Interviewer: Which surface of the target does the binder cover?

Designer: Mostly β-strands and their neighboring loops, on a lipocalin family protein from Aureivirga. The binder is a 66-residue helical miniprotein. All structures and binding effects here are computed, not measured.

Interviewer: The target sequence is: MKNLFKLLVLIILFTGCSSDDDSNEILDTPPPFSIINTWVVDSQVDGGEEIALNDCNSKYSMEVRGDNTCTVNRYLKNGEGDCINYTSELKWKQNNDGQFHFESDDGYFHAEGILIEDVLFVILFYENEFRRYKMVLN

The starting binder is: NKFSERQEKQKYEIVSDEGKKKFERFIEIFAGKNGELAKKIKKALEKLYENMKKEYEEYLEAKAKQ

Predicted starting complex, target first:
Amino acid sequence: MKNLFKLLVLIILFTGCSSDDDSNEILDTPPPFSIINTWVVDSQVDGGEEIALNDCNSKYSMEVRGDNTCTVNRYLKNGEGDCINYTSELKWKQNNDGQFHFESDDGYFHAEGILIEDVLFVILFYENEFRRYKMVLN
Amino acid sequence: NKFSERQEKQKYEIVSDEGKKKFERFIEIFAGKNGELAKKIKKALEKLYENMKKEYEEYLEAKAKQ
Repeated sequence: MKNLFKLLVLIILFTGCSSDDDSNEILDTPPPFSIINTWVVDSQVDGGEEIALNDCNSKYSMEVRGDNTCTVNRYLKNGEGDCINYTSELKWKQNNDGQFHFESDDGYFHAEGILIEDVLFVILFYENEFRRYKMVLN
Repeated sequence: NKFSERQEKQKYEIVSDEGKKKFERFIEIFAGKNGELAKKIKKALEKLYENMKKEYEEYLEAKAKQ
């Protein structure tokens, strides 16, 4: 019993520590993050200019789910300053280059996503313009 | 049809001199100019640009065969 326990401990430590050359693991290589999260806008770029976030447009979010669906919540002020929510349902897939594609069933909303660590960069085509978002975890 | 119209607008943004400048500014704003993370972001966004450019070239090829 003692010898079996020591053997199991040795195996765990040995396999966990050394042989994978995860030792290149300068260990600045964290595990990959998942796209399956709720993402909120951190910054937005339109027409080559950074767009100032306010109490309304800062609530922009994307809920990406494991069943390949995504809910986009847009928040826009109307002419009276009311913050109006618009919801769109998208489907997503990961392309062979590791990038993400989002599209509504009618193709009206189309987006490409790139996940770098815990930051999601989204390029959304809407109304004849690319809108560019830097999204962070909620 | 709707897909073709979307691709035309997107391709113009990719291949025009103005579109290229906007894309370069987008990279600078989101990735910054220096640092290891900025290099990773820049590389990923440049790859996305090349993929979009390839799609446009394939579109032109298909259109020319009509």

What does F23Y do?

Designer: The binder's Phe23, in helix 2, has no stable target contact. With tyrosine the variant ranks far better and becomes the baseline. Tyr23 rests against the target's Ile123, and its hydroxyl may suit a partly exposed position.

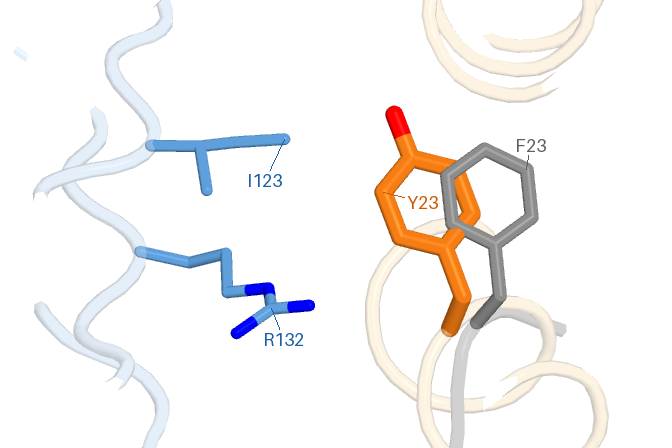
F23Y near the target's Ile123 and Arg132, with the old side chain gray, the new one orange and target residues blue. These views use one predicted model apiece and draw its polar contacts as dashes; only those that persist from model to model count as bonds in the text.

Interviewer: And F26W, a turn further along?

Designer: Phe26 lies against the target's Val45 and Arg132. Tryptophan ranks worse. It keeps both and adds Ile123, so its bulk may fit less comfortably.

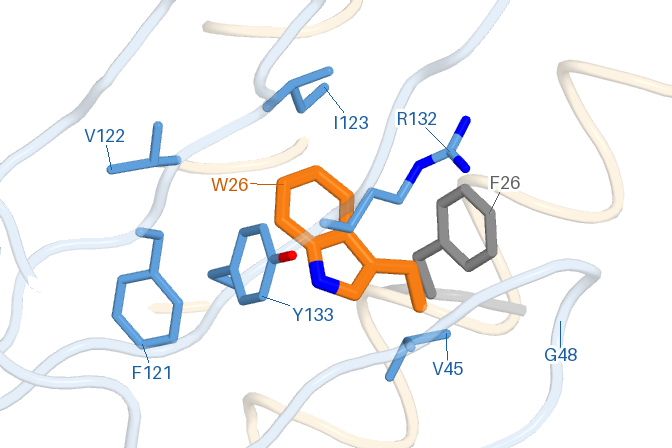
F26W with the target's Val45, Ile123 and Arg132.

Interviewer: What about E13Q in helix 1?

Designer: Glu13 leans on the target's Phe130. This variant ranks worse, although glutamine retains that contact and hydrogen-bonds to the target's Asn128 backbone. The negative charge may matter.

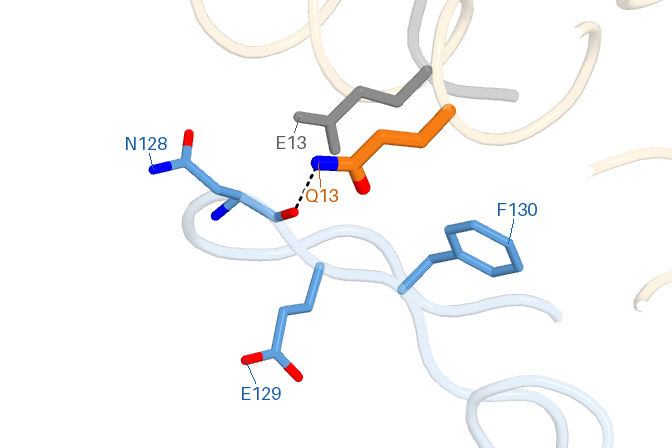
E13Q beside the target's Asn128, Glu129 and Phe130.

Interviewer: How does I41V fare in helix 3?

Designer: Ile41 meets the target's Phe121. Shortening it ranks far worse. Valine touches both Phe121 and Ile116, so the contacts offer no clear explanation.

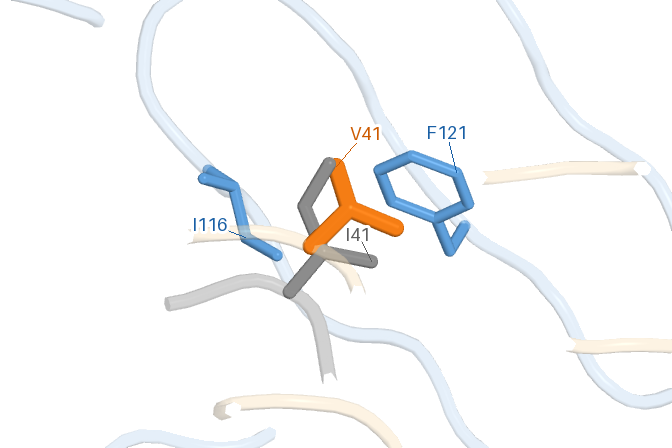
I41V with the target's Ile116 and Phe121.

Interviewer: Back in helix 1, what does Q10V do?

Designer: Gln10 touches the target's Phe125 and Phe130 and hydrogen-bonds to the Glu127 backbone. Valine ranks better and is carried forward. It keeps only Phe130, while the binder's Lys2 gains the target's Gly107 and Tyr108, and Arg6 trades Tyr108 for His110. A shorter side chain may let the helix settle differently.

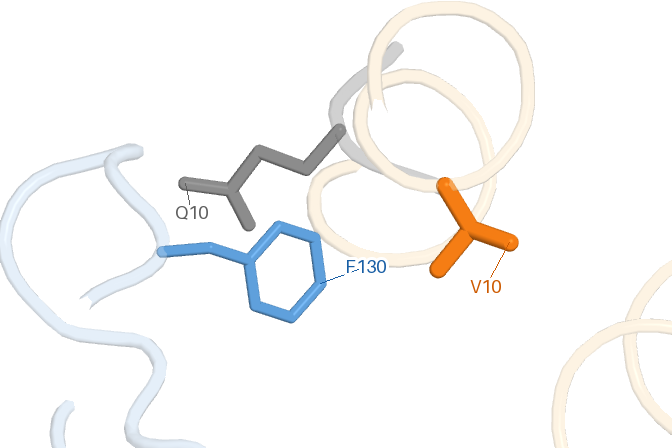
Q10V by the target's Phe130, with the old binder laid onto the new pose.

Interviewer: What happens with K22Q?

Designer: Lys22, in helix 2, lies over the target's Gly47 and Gly48. The substitution ranks far worse. Glutamine still touches both, but the binder shifts and Lys2 loses its contacts. Lysine's charge may suit this acidic loop.

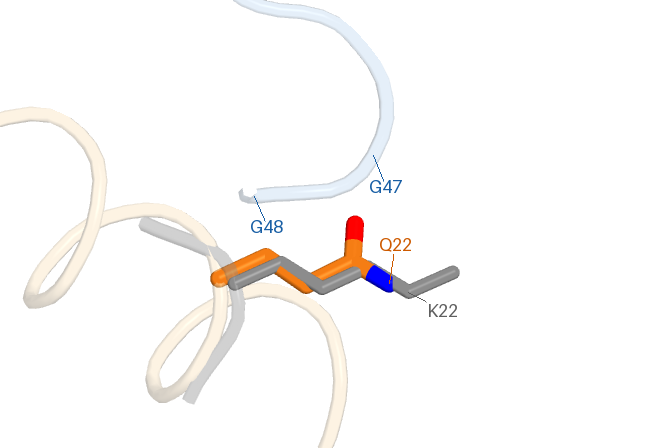
K22Q at the target's Gly47 and Gly48.

Interviewer: And K11L?

Designer: Lys11, in helix 1, has no lasting target contact. Leucine there ranks far worse. It reaches the target's Phe125, but the pose moves, Lys2 lets go and Arg6 leaves His110. The new hydrophobic contact may draw the helix out of place.

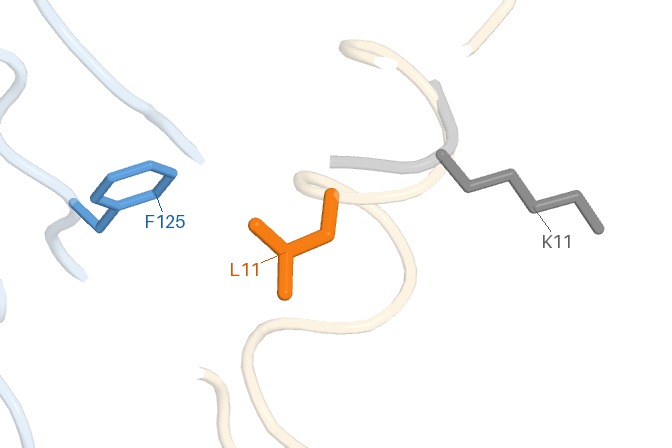
K11L near the target's Phe125, with the old binder laid onto the new pose.

Interviewer: What about R6K?

Designer: Arg6 spans the target's His110, Phe125 and Phe130. Lysine ranks far worse. It only grazes Asn128, and the binder's Lys9 loses its salt bridge to Glu129. Arginine's flat guanidinium group probably suits those rings better.

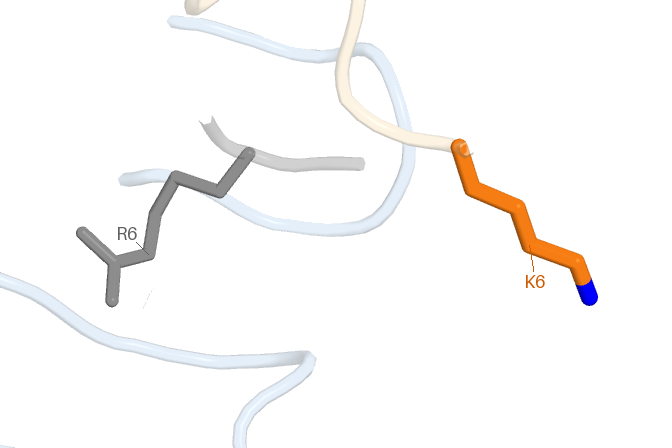
R6K, with the old binder laid onto the new pose and no target residue close enough to draw.

Interviewer: How does N51H compare?

Designer: Asn51, in helix 3, hydrogen-bonds to the target's Asp97 and Gln99. The variant ranks far worse. Histidine bonds to Asn95 instead and merely rests on Gln99, while the pose changes. The ring probably cannot reproduce the amide's bonding geometry.

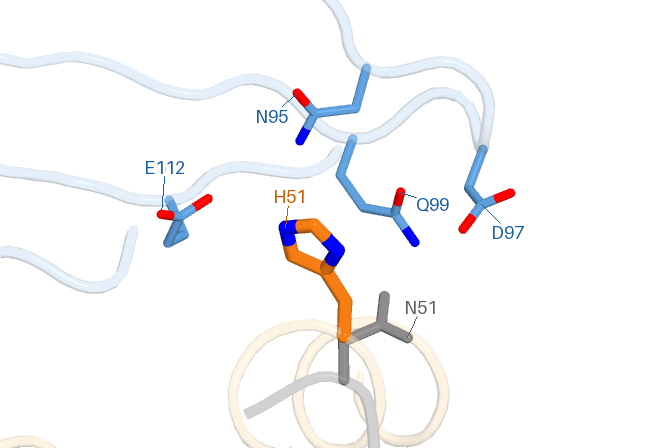
N51H among the target's Asn95, Asp97, Gln99 and Glu112.

Interviewer: And F30M in helix 2?

Designer: Phe30 covers the target's Ser43, Gln44, Val45, Phe121, Arg132, Tyr133 and Lys134. Methionine ranks better and joins the baseline. It keeps Val45, Phe121, Tyr133 and Lys134, and its flexible chain may fit there with less strain.

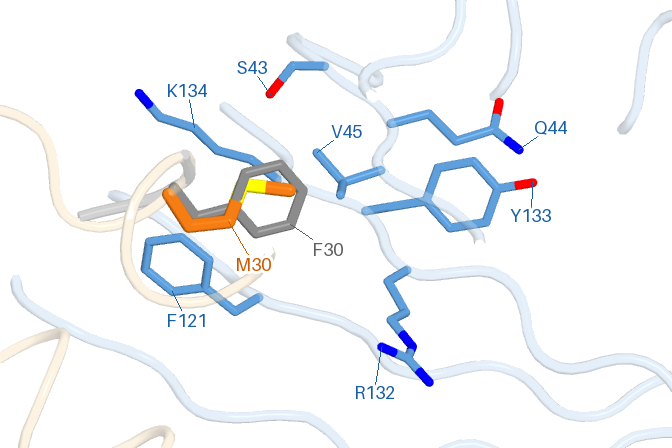
F30M with target residues including Val45, Phe121, Tyr133 and Lys134.

Interviewer: What does E13A do?

Designer: Glu13 still sits against the target's Phe130. With alanine, the design ranks far worse. It hardly reaches that ring, and the binder's Arg6 loses Phe125 and Phe130. Together with the glutamine result, this suggests that both length and charge count.

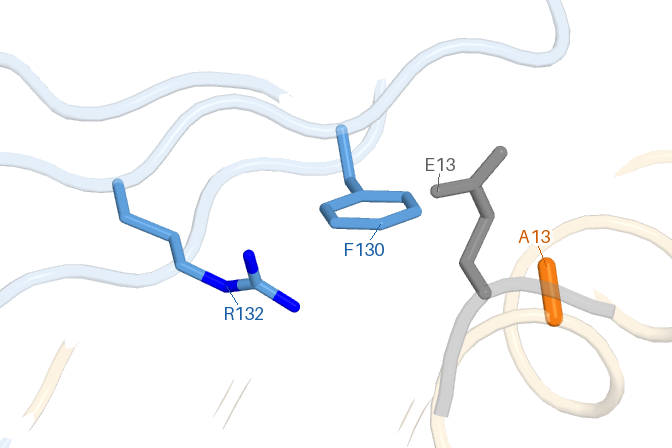
E13A near the target's Phe130 and Arg132.

Interviewer: What about R6K on this baseline?

Designer: Arg6 lies across the same target rings as before, and again the variant ranks far worse. Lysine moves to Tyr108 as the binder repositions. Positive charge alone seems insufficient.

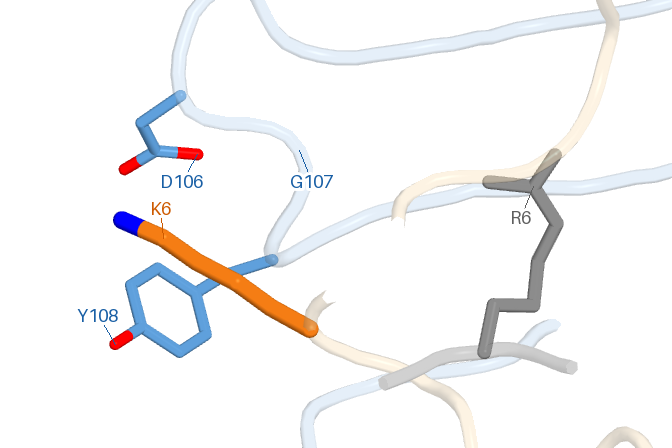
R6K near the target's Asp106, Gly107 and Tyr108, with the old binder laid onto the new pose.

Interviewer: And V10N?

Designer: Val10 touches the target's Phe130. Asparagine ranks about the same, so valine stays. It makes the same contact, suggesting that compactness matters more here than hydrophobicity.

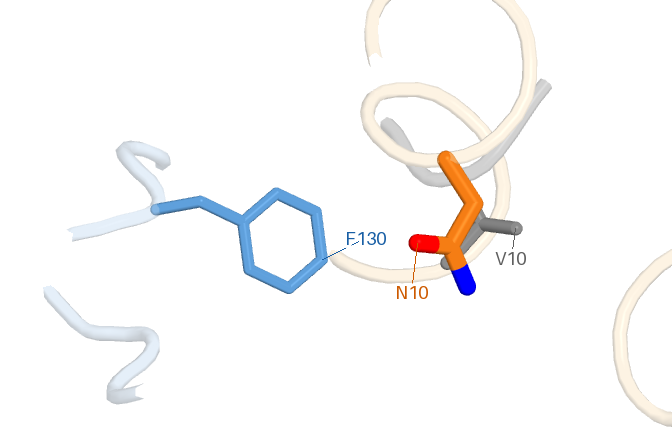
V10N against the target's Phe130.

Interviewer: How does K22Q fare with Met30 present?

Designer: Lys22 still covers the target's Gly47 and Gly48. This time the substitution ranks worse, a smaller drop than before. Glutamine keeps those contacts, but the pose shifts again, perhaps because the charge is gone.

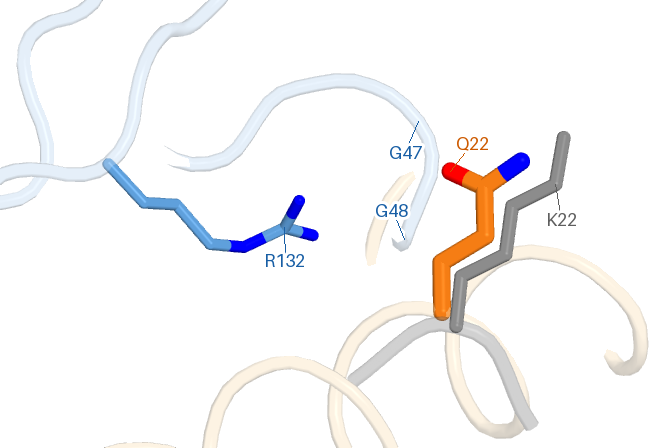
K22Q with the target's Gly47, Gly48 and Arg132.

Interviewer: What happens with Q7V?

Designer: Gln7, in helix 1, makes no consistent target contact. Valine ranks far worse. It just brushes the target's His110, while the binder's Lys2, Arg6 and Lys9 each lose some contact. A β-branched side chain may unsettle the helix here.

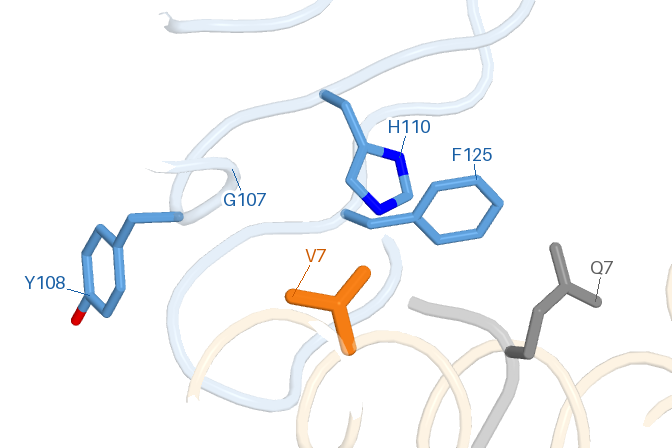
Q7V near the target's Tyr108, His110 and Phe125, with the old binder laid onto the new pose.

Interviewer: And I29M?

Designer: Ile29, in helix 2, rests on the target's Val45. The result ranks far worse. Methionine keeps Val45 and extends to Glu49, while the binder's Arg6 and Lys9 lose contacts. The extra reach may disturb how the binder sits.

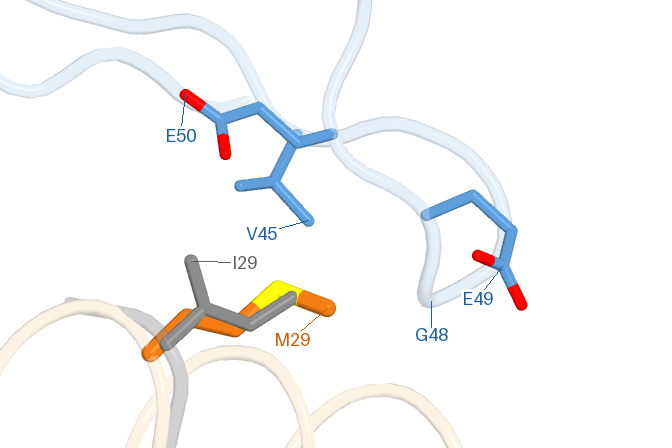
I29M with the target's Val45, Glu49 and Glu50.

Interviewer: What does A44V do?

Designer: Ala44, in helix 3, nestles against the target's Ile114 and Ile116. This one ranks far worse. Valine touches the same pair, so there may be too little room for its branches.

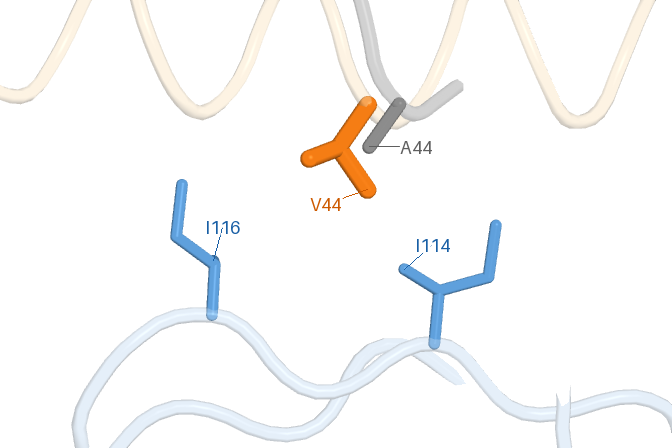
A44V against the target's Ile114 and Ile116.

Interviewer: Which design comes out best overall?

Designer: The one carrying F23Y+Q10V+F30M. It ranks far better than the start, with a confidently predicted interface.

Its sequence is: NKFSERQEKVKYEIVSDEGKKKYERFIEIMAGKNGELAKKIKKALEKLYENMKKEYEEYLEAKAKQ

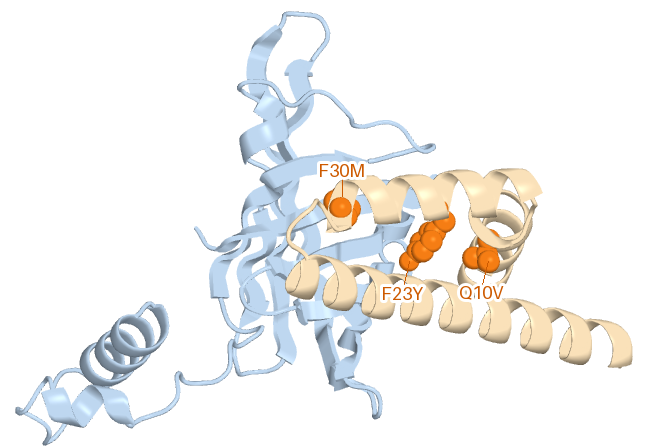
The final complex, with the target pale blue, the binder pale orange and the substituted side chains as orange spheres.

Interviewer: What does this target want from a binder?

Designer: The predictions favor well-fitted side chains over its hydrophobic strands. In the binder's helix 2, that means Tyr23 on Ile123, Phe26 and Ile29 on Val45, and flexible Met30 by Phe121. In helix 3, it means Ile41 on Phe121 and small Ala44 against Ile114 and Ile116. Leu48 lies alongside, though its substitution is untested.

Around the target's His110, Phe125 and Phe130, they favor a binder with Arg6, Glu13 and a compact residue at position 10. At the edges, they favor Lys22 over the glycine loop and Asn51 bonding to Asp97 and Gln99.

They disfavor more bulk at binder positions 26, 44 and 51, more reach at 29, shortening 41, removing the charge at 13 or 22, lysine at 6, and hydrophobic replacements at 7 and 11. An added contact often comes with a worse ranking, so the predicted fit of the whole binder is the better guide.